User: The target is the RNA polymerase sigma-35 factor from Bacillus.

Target sequence: MAIDYVSPTLNQYKALIRKEANLYGDIRIAAVCGDYMKARDLKQEKKLMEVRIRIIEAAFVLKNKNKKEKTTA

Starting nanobody, numbered sequentially: QVQLVETGGGLVQPGGSLRLSCTASGFTFSDYFMNWVRQAPGKGLEWLSLIFLSGITTSYADSVKGRFTISRDNAKNTLYLQMNSLQPDDTAVYFCARGDDLDRGKDIDVFDHWGQGTQVTVSS

Modelled complex:
Amino acid sequence: MAIDYVSPTLNQYKALIRKEANLYGDIRIAAVCGDYMKARDLKQEKKLMEVRIRIIEAAFVLKNKNKKEKTTA
Amino acid sequence: QVQLVETGGGLVQPGGSLRLSCTASGFTFSDYFMNWVRQAPGKGLEWLSLIFLSGITTSYADSVKGRFTISRDNAKNTLYLQMNSLQPDDTAVYFCARGDDLDRGKDIDVFDHWGQGTQVTVSS
């Protein structure tokens, strides 16, 4: 799955949010089952996903700011 | 059936605090940008705050920045507004509103579903 962090689409963003939510659920299941190695690995993956989400959200903020400046000009 | 229900309004003294809640049902809450908007007596609608799907990125109108904090709990389908340092000119009906697309900006005309509102009154 290719993610365009420079010019993200809303659908790509929603897909990342859903992926992060699935990771959260998988972490809880692994921890409840006592598979602490798997839970640790999934937590690391979730941290990387959060960074990706922050990058995309920052790109949306910049895109919206530039669009707003054009509209007022 | 999409529903947004605000609670937590009331009467507070100047300098006081309130926390508003907005409970969502009938849709996938985590798929939407959420907003708070208010309407003071005899005034138009004023956009206050936006929160992204993740709950990490937020934006505020200058009139409330530093005093109000938007948050969300996607597991509970609930949006929040923590209001601190309230003053009489914060007196208004407060609405939560659902947005689908940031590209349309903070234009309240594009919000497709609104709650019925909750009254906040700041008076001594």

The structures and outcomes here are all computed predictions about the interface, not measurements.

Can I order the binder with D31V and I56R without worrying about losing binding?

Reply: Yes, binding is predicted to improve. In CDR1, V31 gives up the aspartate's salt bridge with target R18 but still rests against K14. In CDR2, I56 only packs against target R54, whereas the longer, positive R56 also reaches the acidic E20 and E50, despite lying near K46. Neither mutation can take the credit alone, and both carry forward in the incumbent, the best design so far.

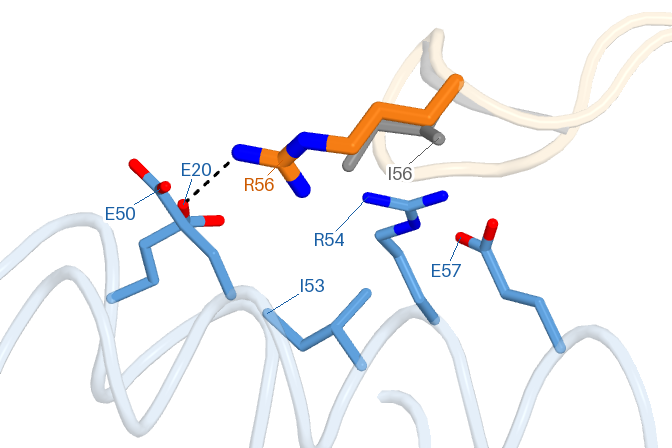
I56R beside target E20, E50, I53, R54 and E57, with the old side chain gray, the new one orange and target residues blue. In every panel, a dashed line is a polar contact in that particular model; the text follows the consensus of the predictions, so the two can differ.

User: Does L53I leave binding intact?

Reply: No, it severely impairs predicted binding. The binder's L53, in CDR2, nestles against Y13, K14 and I17 on a target helix and makes a backbone hydrogen bond to Y13. The variant has no reliable modelled pose. Isoleucine is just as hydrophobic but branches nearer the backbone, so shape probably matters here.

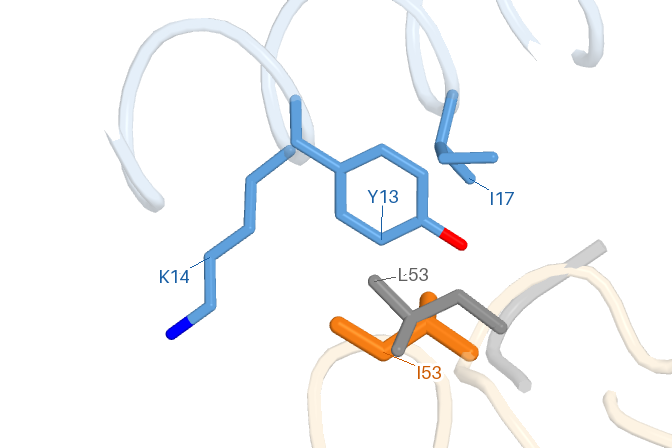
L53I beside target Y13, K14 and I17.

User: Rate F52N with T57K as a modification to the binder.

Reply: Very harmful, by prediction. In the incumbent's CDR2, F52 lies against target Y13, E57 and V61, while T57 hydrogen-bonds to target E57. Asparagine removes the ring and lysine removes the hydroxyl. Either loss could matter, but the variant cannot be placed with confidence, so its contacts are unknown.

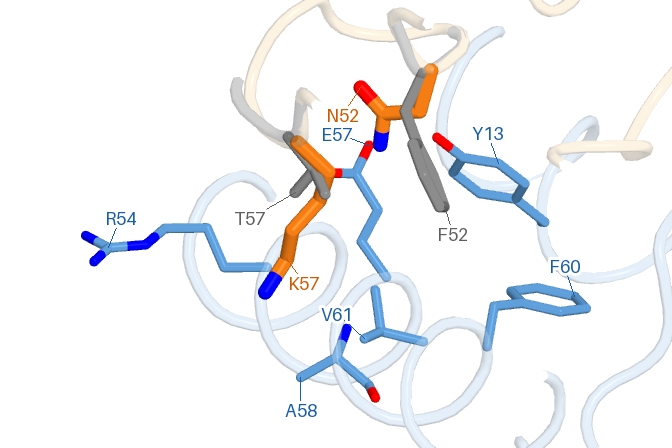
F52N and T57K laid onto the incumbent's pose, near target Y13, R54, E57, F60 and V61.

User: Do F33I and D100Q confer improved recognition of the target?

Reply: No, predicted recognition worsens sharply. The binder's F33, in CDR1, touches target Y13, and its D100, in CDR3, forms a salt bridge with target K14. The variant lacks both the aromatic ring and the charge, and finds no convincing pose. The two effects cannot be separated.

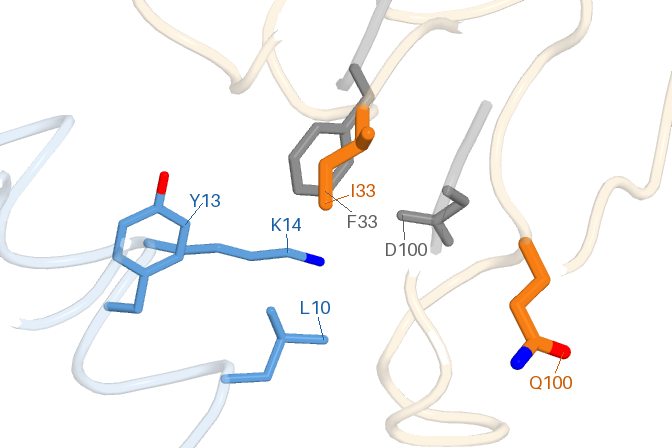
F33I and D100Q near target L10, Y13 and K14.

User: What would you expect if V31Y and S54Y were applied to the binder?

Reply: Expect weaker binding. The incumbent's V31 leans on target K14, and its small S54, in CDR2, hydrogen-bonds to target E57. The bulky tyrosines may crowd these sites, though the modelled placement is too uncertain to show it.

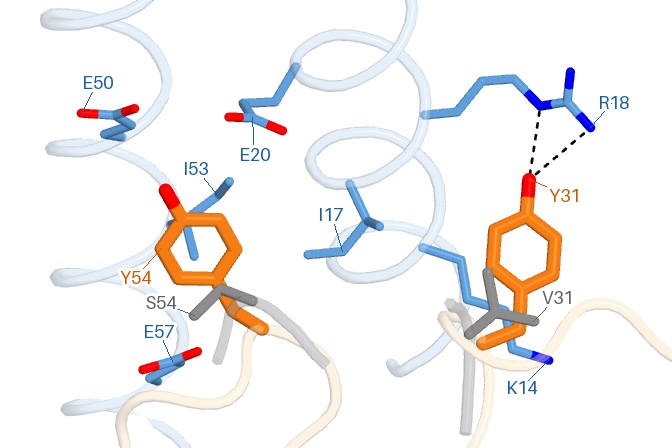
S54Y and V31Y near target K14, I17, R18, E20 and E57.

User: Explain whether the F52I variant gains or loses affinity compared with the incumbent.

Reply: It loses a great deal of predicted affinity. With isoleucine replacing the ring that spans target Y13, E57 and V61, no dependable pose emerges. This single mutation suggests that hydrophobicity alone is insufficient and that the site favors a broad, flat side chain.

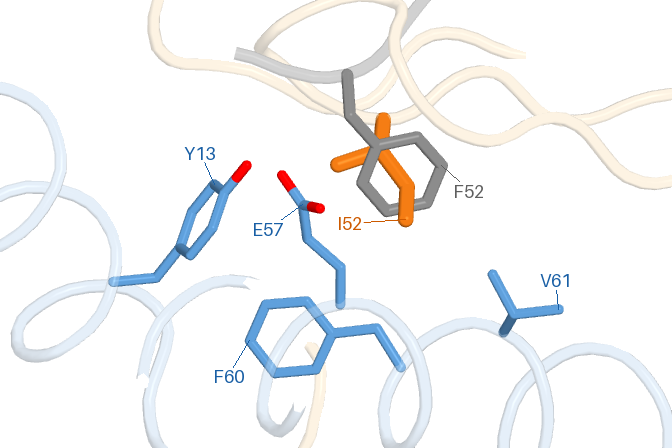
F52I beside target Y13, E57, F60 and V61.

User: Can I order V31Y with F52H without risking binding?

Reply: No, predicted binding drops steeply. The mutations alter the side chains facing target K14 and the Y13, E57 and V61 patch, leaving the pose unresolved. Histidine is flat, but smaller and more polar than phenylalanine, which may suit that patch poorly. V31Y could also contribute.

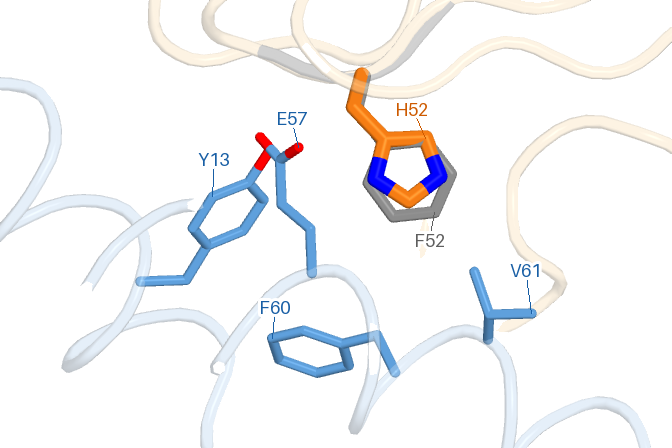
F52H laid onto the incumbent's pose, beside target Y13, E57, F60 and V61.

User: Does F52A leave binding intact?

Reply: No, computed binding is far weaker, with no trustworthy pose. Alanine's methyl group presumably leaves the surface around target Y13 and V61 uncovered. Every replacement tried at binder position 52 fits a need for phenylalanine's large nonpolar face.

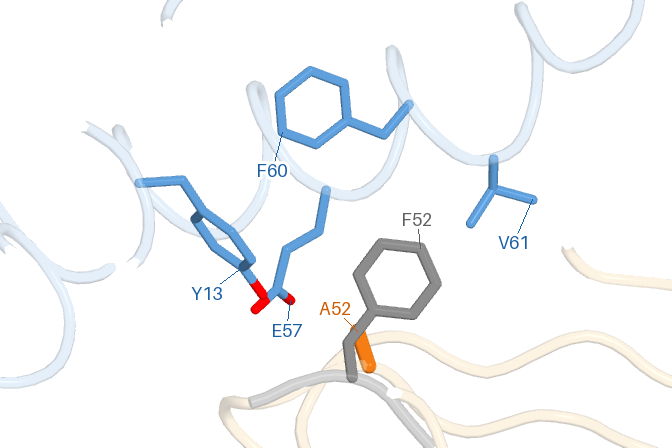
F52A beside target Y13, E57, F60 and V61.

User: How would you rate L53A together with R56I?

Reply: Strongly harmful to predicted binding. Alanine trims the leucine that meets target Y13, K14 and I17, while isoleucine removes the charge that pairs with target E20 and E50. The new contacts cannot be read reliably. The L53I result makes the lost leucine a plausible cause, but this pair does not isolate it.

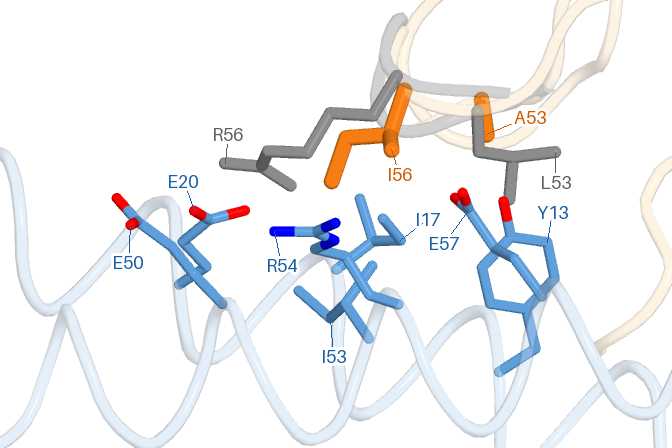
L53A and R56I laid onto the incumbent's pose, near target Y13, I17, E20, E50 and R54.

User: Does R56K improve recognition of the target?

Reply: No, predicted recognition is about the same. The binder's K56 keeps the packing against target R54 but loses the salt bridges to E20 and E50. Elsewhere, binder F33 gains contact with target L10, and binder R104 leaves target N64. Those bridges therefore seem dispensable, or their loss is offset. The incumbent keeps R56.

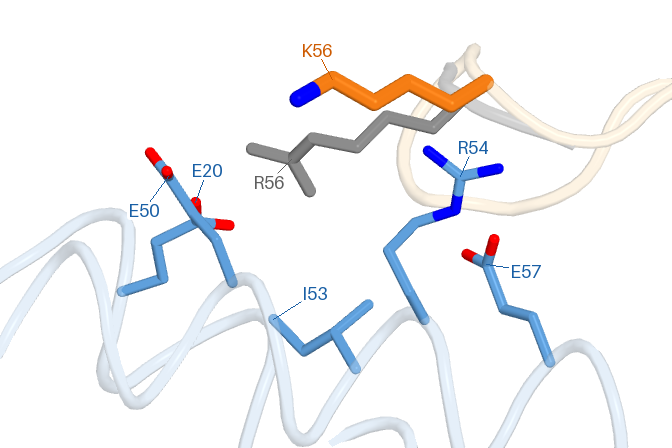
R56K near target E20, E50, I53, R54 and E57.

User: What should I expect from F33Y?

Reply: Expect much weaker binding. The binder's F33 sits against target Y13, and merely adding a hydroxyl leaves no well-defined pose. There may be no room at the ring's tip, or no partner for a buried polar group.

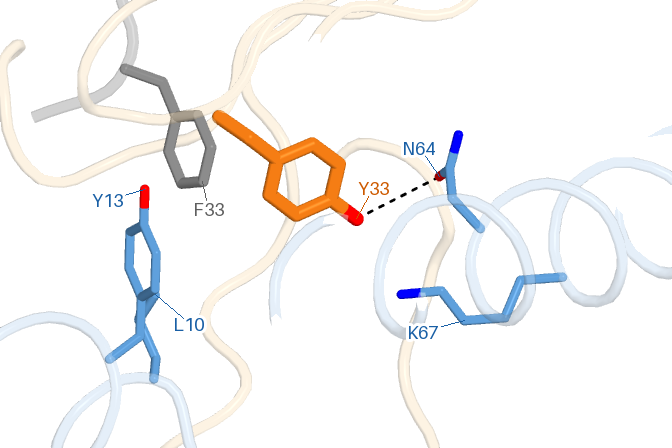
F33Y near target L10, Y13, N64 and K67.

User: Does the L102S variant gain or lose affinity against the incumbent?

Reply: It loses predicted affinity. In CDR3, L102 packs against target F60 and makes a backbone hydrogen bond to N64, whereas serine only grazes target L10 in a shifted pose. New salt bridges, from binder D101 to target K14 and binder D107 to target K67, apparently cannot make up for the lost hydrophobic contact.

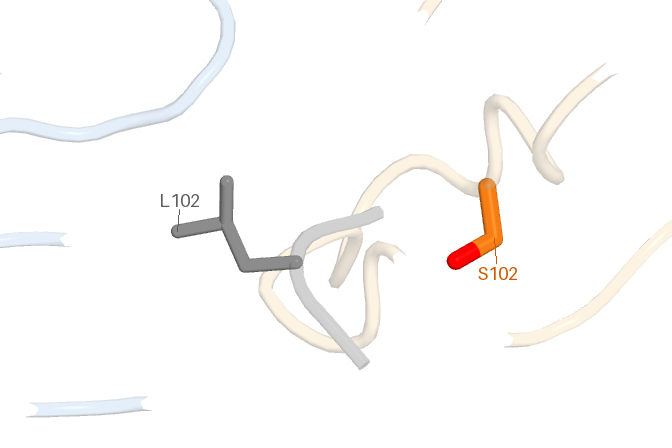
L102S, with the old binder laid onto the new pose and no target residue near enough to draw.

User: Can I order G105L without worrying about losing binding?

Reply: Yes, modelled binding improves. G105, in CDR3, has no consistent target contact, while leucine reaches target N64 as binder R104 lets go of it. Binder D103 also gains a salt bridge with target K63 and a backbone hydrogen bond to K67, though binder R56 leaves target R54. Leucine plausibly adds packing surface and steadies the loop. G105L joins D31V and I56R in the incumbent.

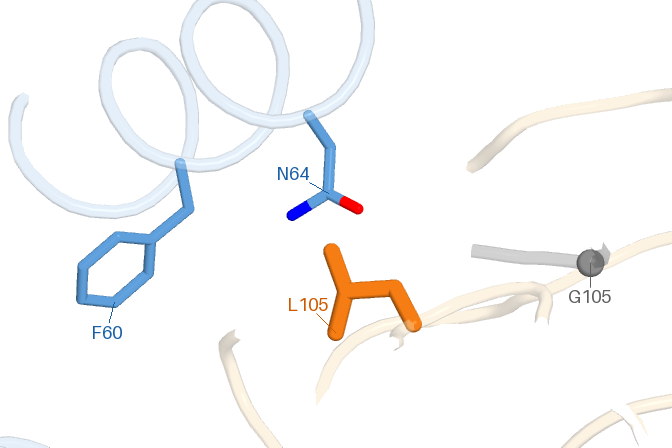
G105L beside target F60 and N64, with the old binder laid onto the new pose.

User: Does S54Y on its own leave binding intact?

Reply: No, it impairs predicted binding. The binder trades serine's hydrogen bond to target E57 for tyrosine packing against target I17. Other contacts rearrange, with target F60 losing binder F52 and gaining binder L105. A small hydrogen-bond donor seems to serve this spot better than extra bulk.

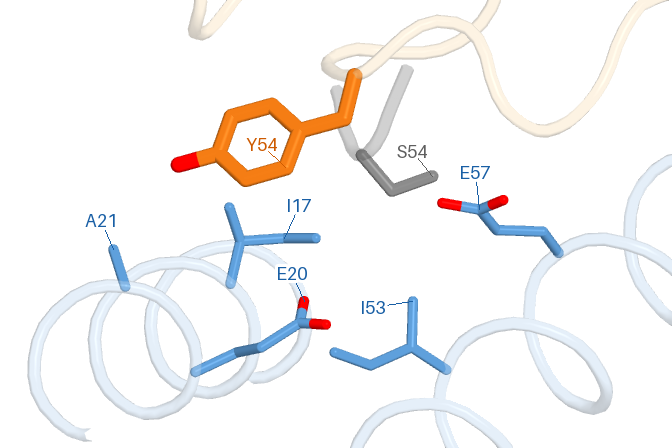
S54Y near target I17, E20, A21, I53 and E57.

User: Rate V31H as a modification to the binder.

Reply: Beneficial, according to the prediction. In the incumbent, V31 touches target K14 and R18, while H31 touches only K14, so the contacts do not explain the gain. H31 carries forward alongside R56 and L105.

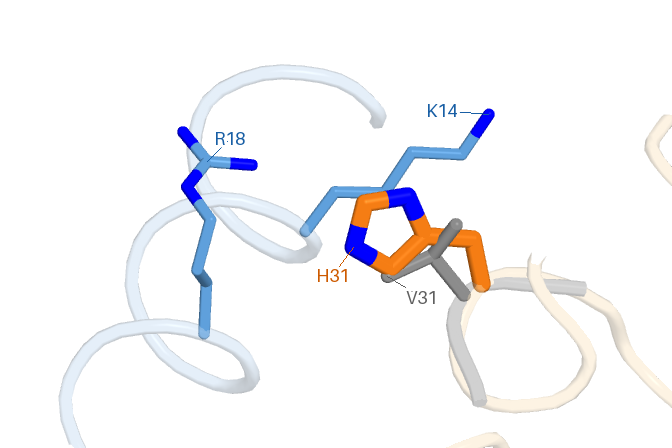
V31H beside target K14 and R18.

User: Do S54R and T57I confer improved recognition?

Reply: No, computed recognition is far worse. The binder's S54 and T57 both hydrogen-bond to target E57, and both bonds disappear. Arginine instead meets target I17 and I53 and forms a salt bridge with E20, while isoleucine lies against target E57 and V61. Target Y13 also loses its packing with binder F33 and its backbone hydrogen bond with binder L53. The new contacts seem a poor trade, though neither mutation is isolated.

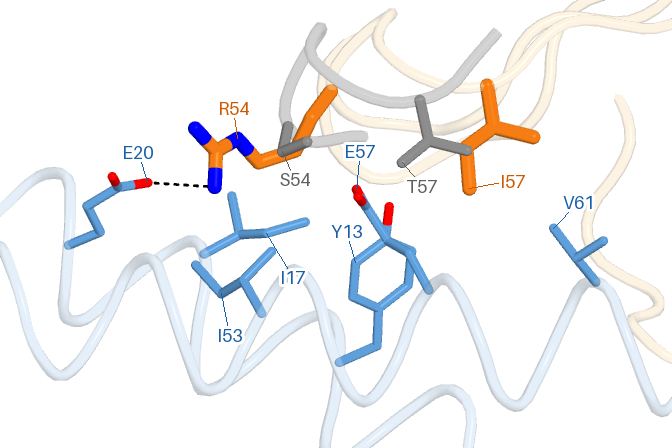
S54R and T57I near target Y13, I17, E20, I53, E57 and V61.

User: What would you expect from F33H with L102V?

Reply: Expect far weaker binding. The pose shifts, and binder H33 loses phenylalanine's hold on target Y13. V102 retains leucine's contact with target F60 and its backbone hydrogen bond to N64, while binder D109 loses its salt bridge with target K70. This points toward F33H, in line with the other variants at that position, but does not clear L102V.

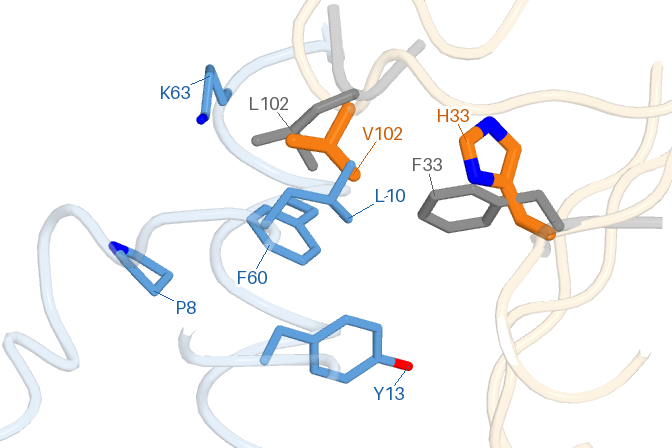
L102V and F33H near target P8, L10, Y13, F60 and K63.

User: Explain whether D109R gains or loses affinity compared with the incumbent.

Reply: It loses predicted affinity by a wide margin. In CDR3, D109 packs against target K70 and forms a salt bridge with it, whereas arginine makes no lasting target contact. Binder L53 also loses its backbone hydrogen bond to target Y13, and binder K106 its contact with target E69. Putting a positive charge opposite a lysine likely turns attraction into repulsion.

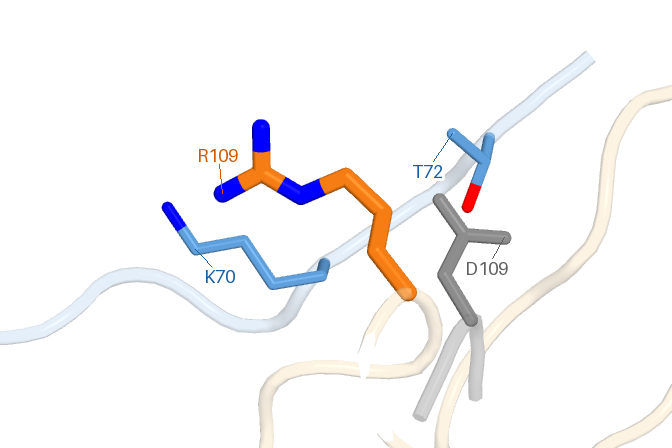
D109R near target K70 and T72.

User: Which design comes out best, and what does this target want from a binder?

Reply: The best carries D31H, I56R and G105L relative to the start. It is predicted to bind far better than the starting design, with a confidently modelled interface.

Final sequence: QVQLVETGGGLVQPGGSLRLSCTASGFTFSHYFMNWVRQAPGKGLEWLSLIFLSGRTTSYADSVKGRFTISRDNAKNTLYLQMNSLQPDDTAVYFCARGDDLDRLKDIDVFDHWGQGTQVTVSS

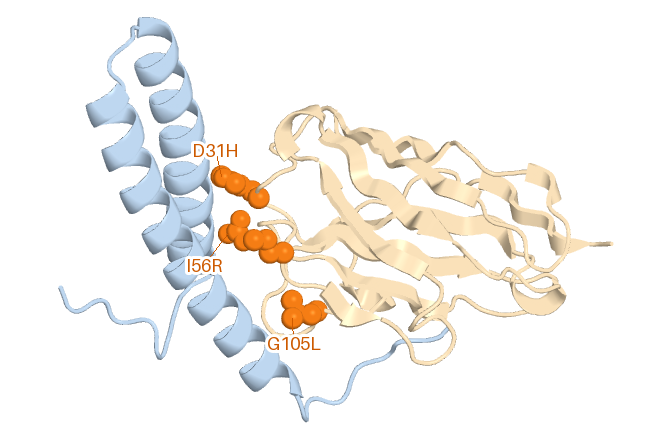
The whole final complex, with the target pale blue, the binder pale orange and side chains that differ from the start as orange spheres.

The predictions favor closely fitted nonpolar side chains against the target's helices: binder F33 on target Y13, binder F52 on target E57, F60 and V61, and binder L53 on target Y13 and I17. Beside these, the small hydroxyl side chains of binder S54 and T57 suit target E57.

In CDR3, they favor leucine at 102 against target F60, leucine over glycine at 105 against target N64, and an acidic residue at 109 opposite target K70. Binder I108 and framework residues W47 and L45 also pair their backbones with target K70, T71 and A73 respectively, although no variant tests those binder positions.

Binder positions 31 and 56 allow more variety. Histidine fares best at 31, against target K14, and arginine and lysine do about equally well at 56.

The predictions argue against reshaping binder F33, F52 or L53, even conservatively, and against bulk at 54, serine at 102 or a reversed charge at 109. They favor keeping the existing packing and hydrogen bonds over exchanging them for new salt bridges.